Fitting a helical minibinder to the toxin RelE

A protein surface that mixes hydrocarbon with charge poses a double problem: a binder must cover the nonpolar side chains without stranding charged ones away from water. This site on RelE, an addiction module toxin from Rhizobium, was such a surface, with leucines, alanines and aromatic rings bordered by acids and bases. All structures here were computed rather than measured, so every binding effect is a prediction.

Target sequence: MVGRIYKTGWFTKAARKAHISDSELREAIRQVAEGKADDLGGGVFKKRLKDNRHRSIVLANAGRFWVFAYLFAKKDRANIDDAELLAFKALAALYRKKTASDIETELRAGALVEVDDEDEA

Starting binder, 71 residues: SEEEIRRLEEQIREAEAILRFLEEEKKRGKFTKIMAHLREITKLILRAKKQEKRRQERRVRRERRSGRGRR

Here is the predicted structure of the unmutated complex.
């Protein structure tokens, strides 16, 4: 069991524009949990998505939940820089302290959106 | 509870530290689109946490009053 999967509101819009489905995001997390991603340290991962044209930054909370925080096209960037990575690590640390109540608050505020378990036809 | 309020205060401080870091990167001329996005995410988190802290503070005040006045 990989835990609950979330995405930021911005990531949600970016994924929609890139035609990246929630089913693809769930598979990507399964692969991250299997070690099939770049571990950047501090709970931050870079994951190639199935179309291999996009990369995502994923924040992990000790196996309890995962957050897709950022999406970029391979053609636009090769990688993130050190200062960007430090900011992601700080955000990952913040997420590590969240409880279920914290997550509900952020869902209600629109800061997070849950990745759907269902493949929607 | 009082413990939930303390947790929220710590999370608020951590979010504020992220915003300060991003502001310093902007002053250095190293502000990227990713950093702008991270700033917006962090601002949303901060707003949500401050709202929840106010809710918990109201709940604690109600519990103190009901310990004296409900009976």
């Amino acid at each position: 069991m990989v835990g609950r999967i979330y995405k930021t509101g911005w990531f949600t819009k970016a994924a929609r524009k890139a035609h990246i489905s929630d089913s693809e995001l769930r598979e990507a997390i399964r692969q991250v949990a299997e070690g099939k991603a770049d571990d950047l340290g501090g709970g931050v991962f870079k994951k190639r998505l199935k179309d291999n044209r996009h990369r995502s930054i994923v924040l992990a909370n000790a196996g309890r939940f995962w957050v897709f925080a950022y999406l970029f096209a391979k053609k636009d960037r090769a990688n993130i820089d050190d200062a960007e990575l430090l900011a992601f690590k700080a955000l990952a640390a913040l997420y590590r302290k969240k409880t279920a109540s914290d997550i509900e608050t952020e869902l209600r505020a629109g800061a997070l959106v849950e990745v759907d378990d269902e493949d929607e036809a | 509870s009082e413990e939930e309020i303390r947790r929220l205060e710590e999370q608020i401080r951590e979010a504020e530290a992220i915003l300060r870091f991003l502001e310093e990167e902007k002053k250095r001329g190293k502000f990227t689109k990713i950093m702008a996005h991270l700033r917006e995410i962090t601002k949303l988190i901060l707003r949500a946490k401050k709202q929840e802290k106010r809710r918990q503070e109201r709940r604690v005040r109600r519990e103190r009053r009901s310990g004296r006045g409900r009976r």

The binder presented two helices to the site. Each candidate was made from the best design so far, called the template, and compared with it. Only improvements were carried forward.

With E14Y+I18V in place, the binder was predicted to bind more loosely. E14 had formed a salt bridge with target K97, and I18 had rested against target A90 and L91. The candidate had no reliable modelled position, and the two mutations could not be judged separately.

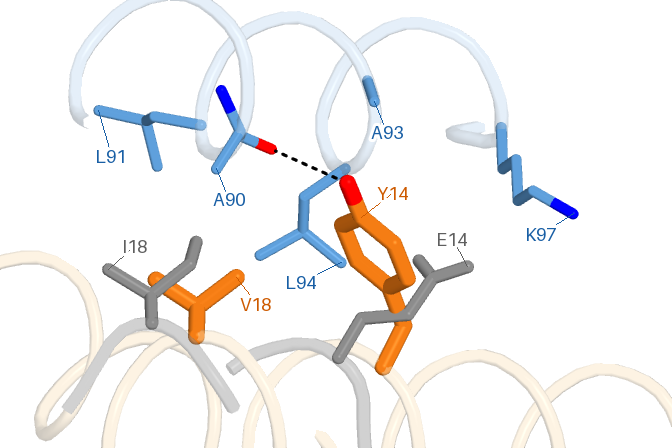
E14Y+I18V near target A90, L91 and K97, with old side chains gray, new ones orange and target residues blue. In every panel, a dashed line is a polar contact in that particular model; the text counts only contacts that most of the models share.

R7Y+L38D strongly disfavored predicted binding. R7 had paired with target D102, while L38 had lain against target A87 and F88. No convincing complex emerged. A carboxylate beside that nonpolar patch was a plausible burden, although the change at position 7 may have contributed.

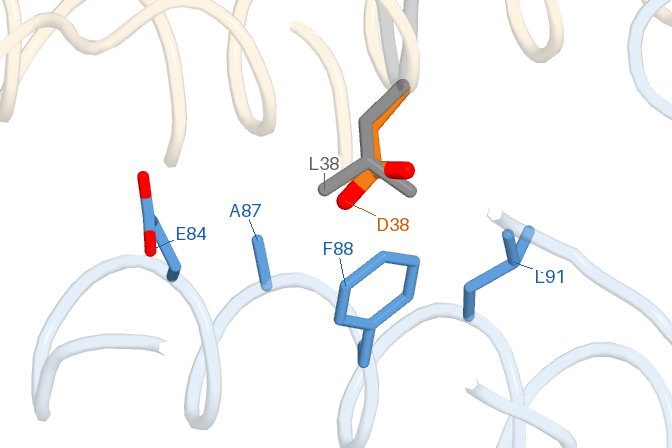
L38D beside target E84, A87, F88 and L91.

Against the template, I34W+M35R was computed to be far worse. I34 had nestled among target Y70, R77, E84 and F88, and M35 had covered target A83 and E84. The new arrangement was uncertain, but a bulky indole may have crowded the space that isoleucine filled.

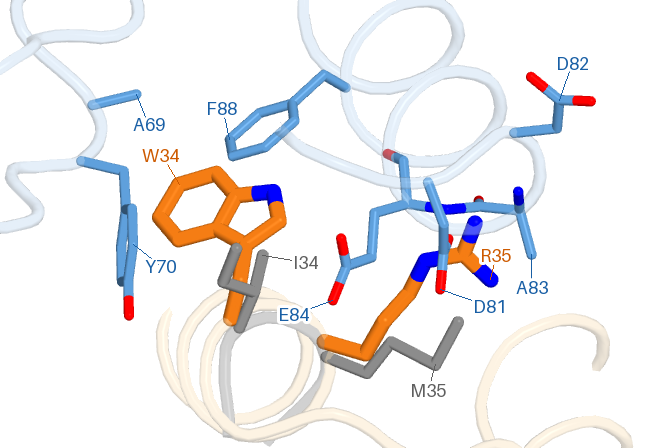
I34W+M35R laid onto the earlier design's pose, near target Y70, A83, E84 and F88.

For A48V, the interface was predicted to bind better. Alanine, on the binder's second helix, had only grazed target T105 and A109, whereas valine settled against T105. Its two extra methyl groups probably filled a small gap without introducing a charge. This candidate became the template.

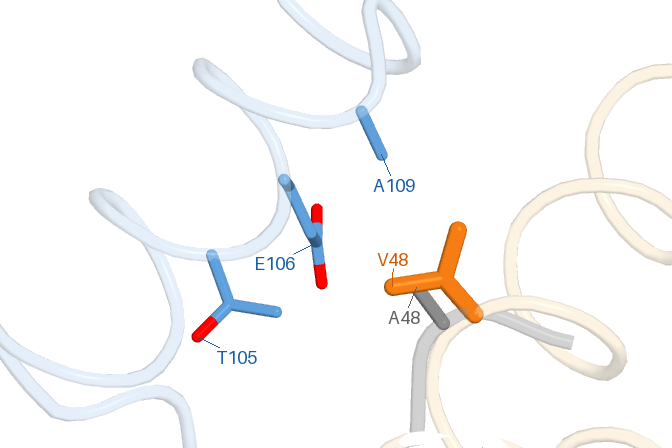
A48V beside target T105, E106 and A109.

Once K49R was introduced, the binder was expected to bind about as before. Lysine had formed salt bridges with target D102 and E106 while lying near the positive target K98. Arginine kept the E106 bridge and leaned on K98 and D102, but the like charges remained neighbors.

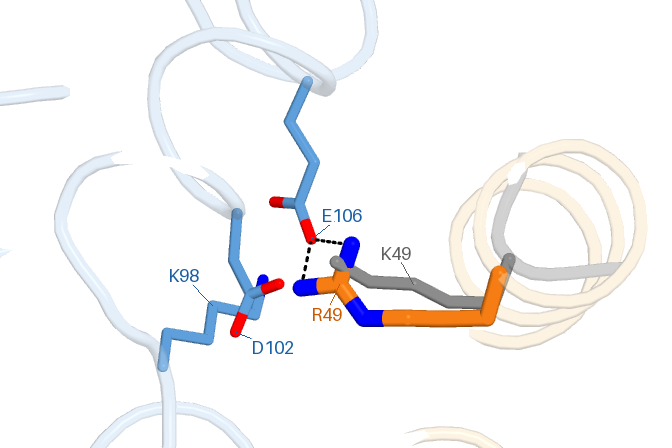
K49R among target K98, D102 and E106.

L38K had a roughly neutral influence on predicted binding. Leucine had touched target F88, whereas lysine formed salt bridges with target D81 and E84, close to the positive target R77. The binder adopted a different pose, so this was no evidence that lysine suited the leucine's original place.

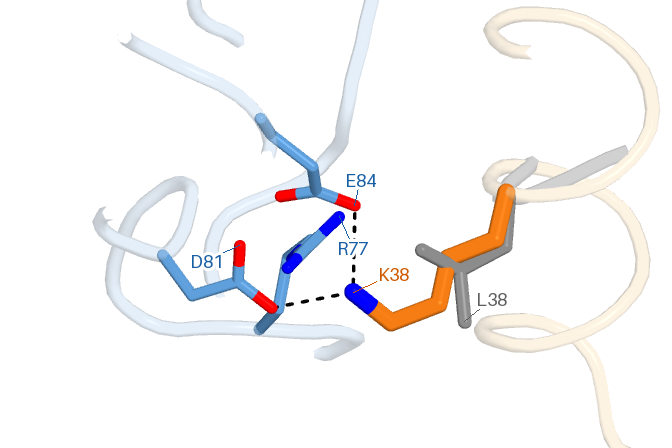
L38K near target R77, D81 and E84, with the old binder laid onto the new pose.

Compared with the template, I45R was predicted to be far worse. Isoleucine had lain against target L94 and Y95, and the mutant could not be placed with confidence. A long, positive side chain probably fitted poorly on this hydrophobic patch, especially with target K98 nearby.

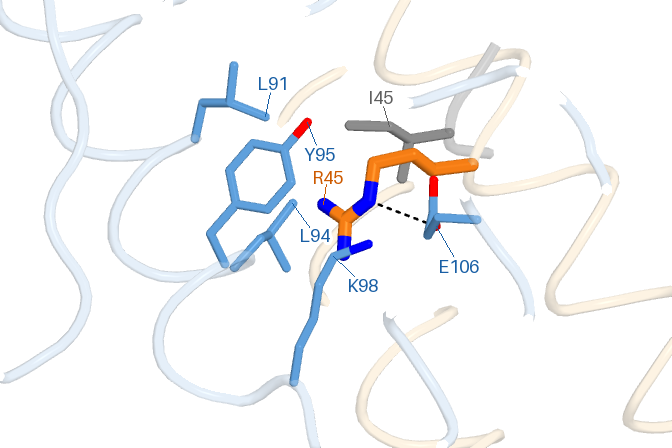
I45R near target L94, Y95, K98 and E106.

For L22Y+E52F, the modelled interface bound worse. Y22 made fuller contact with target A87 than leucine had, but F52 found no steady partner where glutamate had brushed target T105. Elsewhere, binder Q11 lost its packing against target L94, as did binder F21 against target A83. The added bulk may have disturbed the first helix's fit.

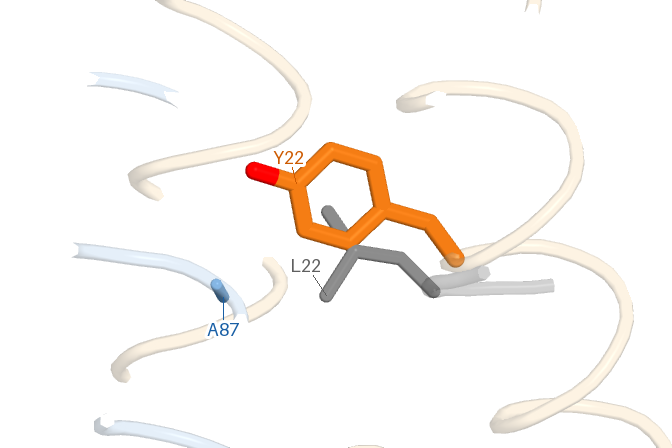
L22Y beside target A87.

With T32Y, the binder was predicted to hold the target more loosely. Threonine, in the loop between the binder's helices, had touched target E84 and formed a hydrogen bond with it. Tyrosine merely skimmed target D81 and E84. Both side chains carry a hydroxyl, but the ring presumably held it too far out.

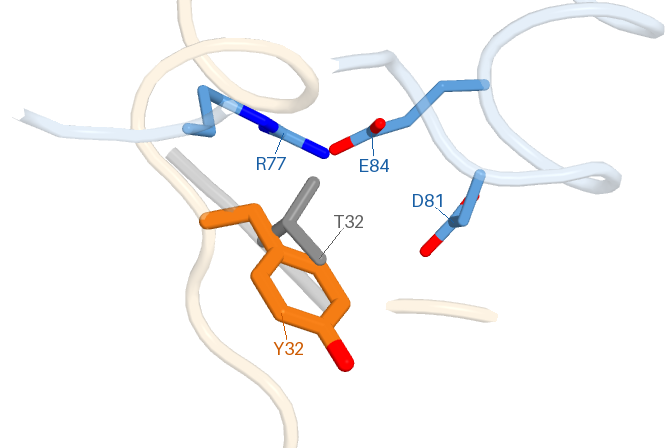
T32Y near target R77, D81 and E84.

I18T, on the first helix, disfavored predicted binding. Threonine retained the contact with target A90 but lost target L91. Binder A15 now met target L94, while binder Q11 and F21 lost their packing against target L94 and A83, respectively. A shorter, more polar side chain apparently covered this hydrocarbon surface less well.

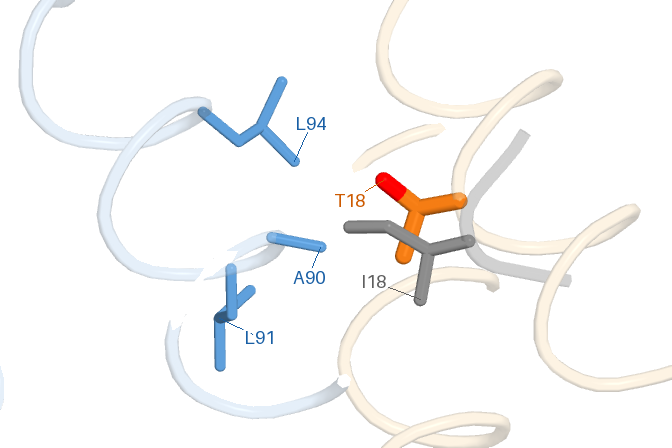
I18T beside target A90, L91 and L94.

Relative to the template, Q11K+F21L was computed to be far worse. Q11 had contacted target L94, and the F21 ring had spanned target A83, L86 and A87. With no trustworthy structure for the candidate, both reduced coverage and repulsion from target K97 and K98 remained possible causes.

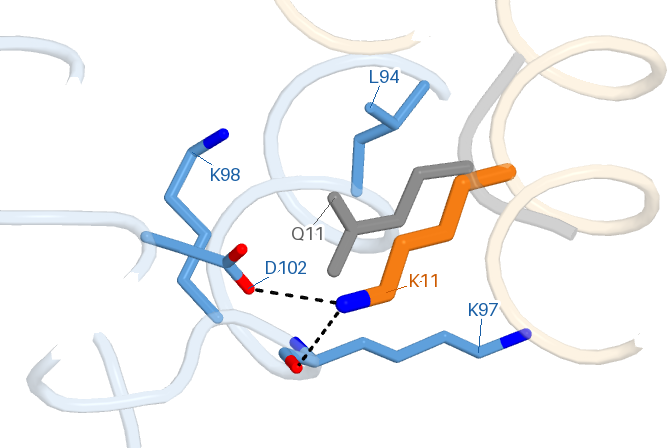
Q11K near target L94, K97, K98 and D102.

The R7S+E14A interface was predicted to bind better. Shortening these side chains removed their salt bridges to target D102 and K97, and binder E10 also lost its bridge to K97. Binder Q11 gained a hydrogen bond to target K98. Exposed ion pairs often contribute little because water competes for them, which may explain why these were dispensable. Both mutations entered the template.

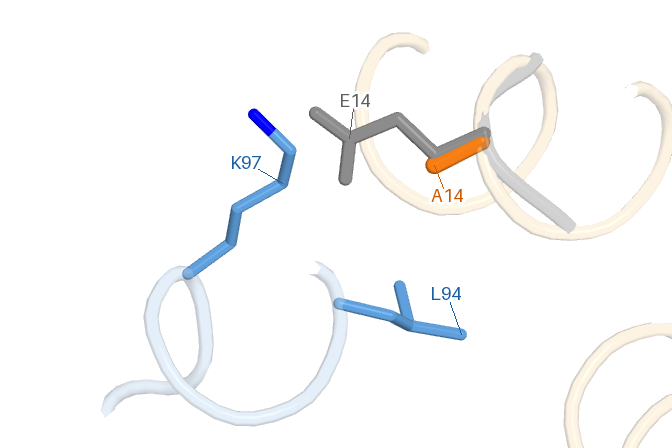
E14A beside target L94 and K97.

After K33I+V48A, the binder was expected to bind far more loosely. Position 33 hardly reached target Y70 with either side chain. V48 had rested on target A109 in this template, and alanine left only glancing contact. That agreed with the earlier benefit of valine, although K33I may have shared in the loss.

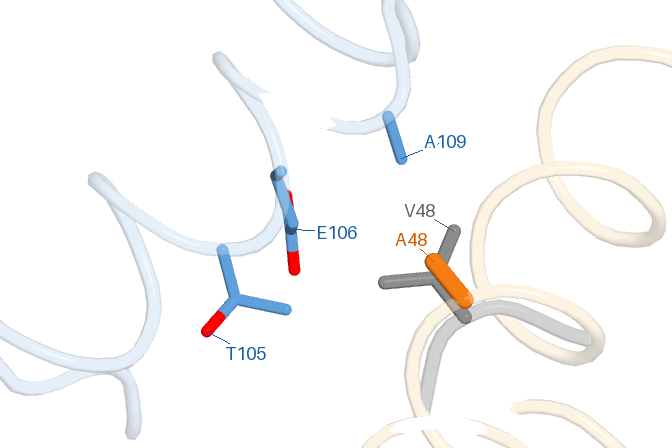
V48A beside target T105, E106 and A109.

Q11Y+I34Y strongly disfavored computed binding. Q11 had lain against target L94 and hydrogen-bonded to target K98 and D102, while I34 had occupied the niche beside target Y70 and F88. No dependable pose was found. Either ring may have been too large for its position.

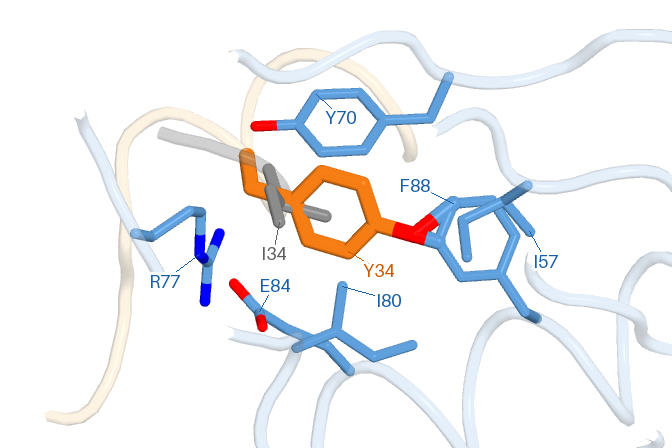
I34Y among target Y70, R77, I80, E84 and F88.

Set against the template, K49L was predicted to be better. Leucine gave up the salt bridges to target D102 and E106 and scarcely touched target K98, and binder V48 lost its packing against target A109. Relief of repulsion from K98, which arginine had preserved, was a plausible source of the gain. K49L was carried forward.

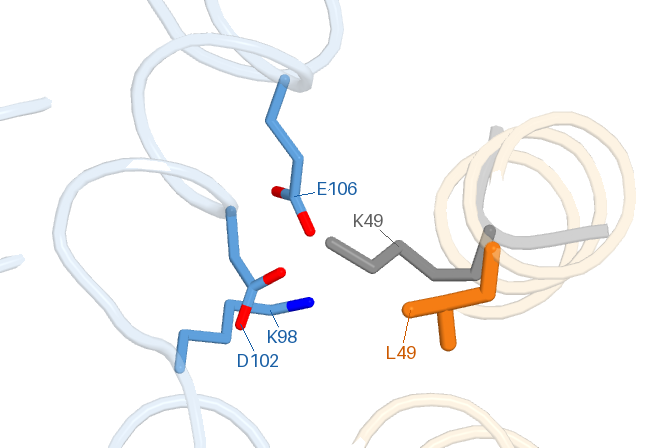
K49L near target K98, D102 and E106.

For A15E+I18E, the interface was expected to bind far worse. A15 had sat at the edge of target L94, and I18 had covered target A90 and L91. The mutant's placement was unresolved, but pressing carboxylates onto this surface would probably have stripped them of water with little compensation.

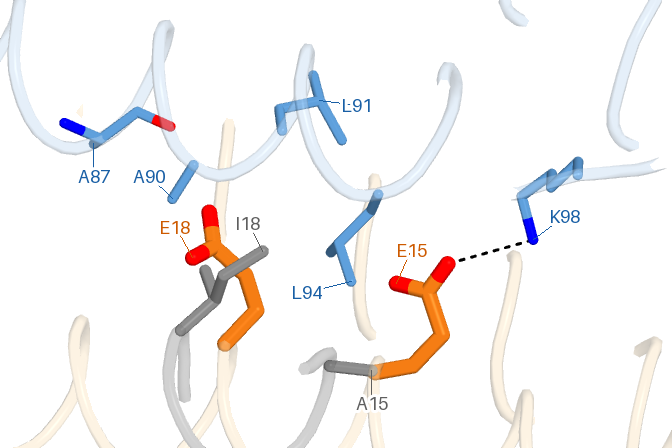
A15E+I18E near target A90, L91 and L94.

With F21Y+L38A, the binder was predicted to bind much as before. Y21 kept the ring against target L86 and A87 and formed a hydrogen bond to the backbone of target A83. A38 lost target F88, while binder I18 and I34 gained contacts with target L94 and I80, respectively. Gains and losses may have balanced.

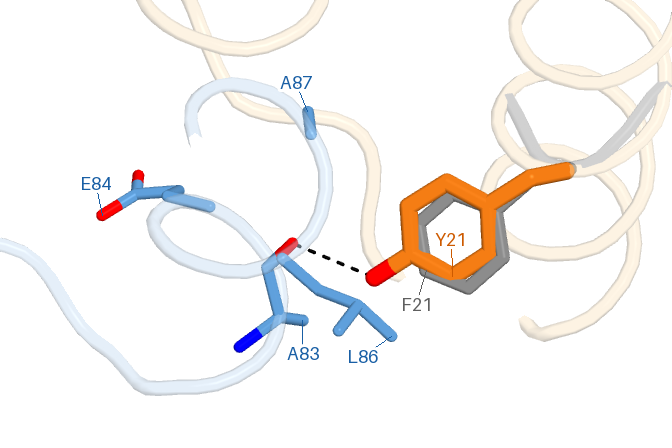
F21Y beside target A83, L86 and A87.

L8Y had essentially no influence on computed binding. Leucine and tyrosine alike only brushed target D102, suggesting that this position lay at the margin of the interface. Binder E52 gained a contact with target T105, to no evident benefit.

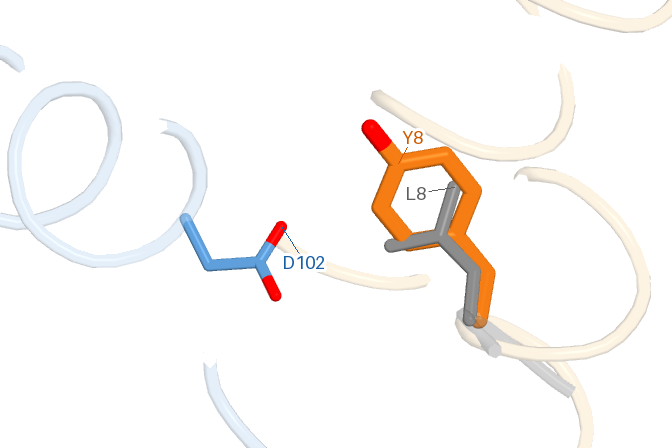
L8Y near target D102.

Beside the template, L38I+I45T was predicted to be about equivalent. I38 kept contact with target F88 and added target A87. T45 exchanged packing against target L94 and Y95 for hydrogen bonds to target K98 and E106. Binder I18 and I34 again reached target L94 and I80. These additions may have offset the lost hydrophobic contact, and the template was unchanged.

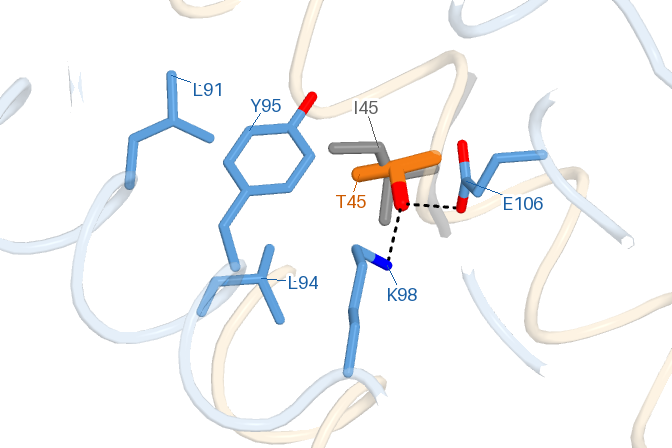
I45T among target L94, Y95, K98 and E106.

The best design therefore carried R7S+E14A+A48V+K49L. It had a confidently modelled interface and was predicted to bind far better than the starting binder.

Final sequence: SEEEIRSLEEQIRAAEAILRFLEEEKKRGKFTKIMAHLREITKLILRVLKQEKRRQERRVRRERRSGRGRR

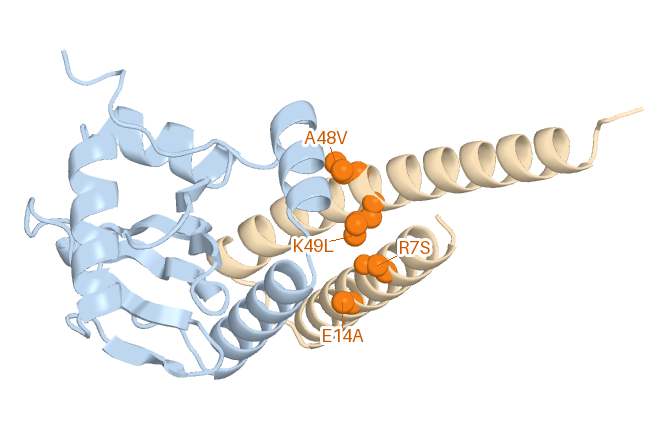
The final complex, with the target pale blue, the binder pale orange and side chains that differ from the start as orange spheres.

The predictions favored a closely fitted nonpolar center. On the binder's first helix, this meant isoleucine at 18 against target A90 and L91, and an aromatic ring at 21 over target L86 and A87. On the second, I34 and H37 met target Y70, I41 met target T8 and L91, and I45 met target L94 and Y95. Valine was preferred to alanine at 48, although its contacts varied between models. Binder T32 and Q11 supplied hydrogen bonds, the first to target E84 and the second to target K98 and D102.

Around that center, the predictions favored fewer charges: small neutral residues at 7 and 14, tested together, and leucine at 49 beside target K98. Position 38 accepted several replacements, though only with another mutation or a changed pose. The predictions argued against threonine at 18, tyrosine at 32 and arginine at 45. Paired mutations also cast doubt on large rings at 34 and on acids facing the target's hydrophobic helix.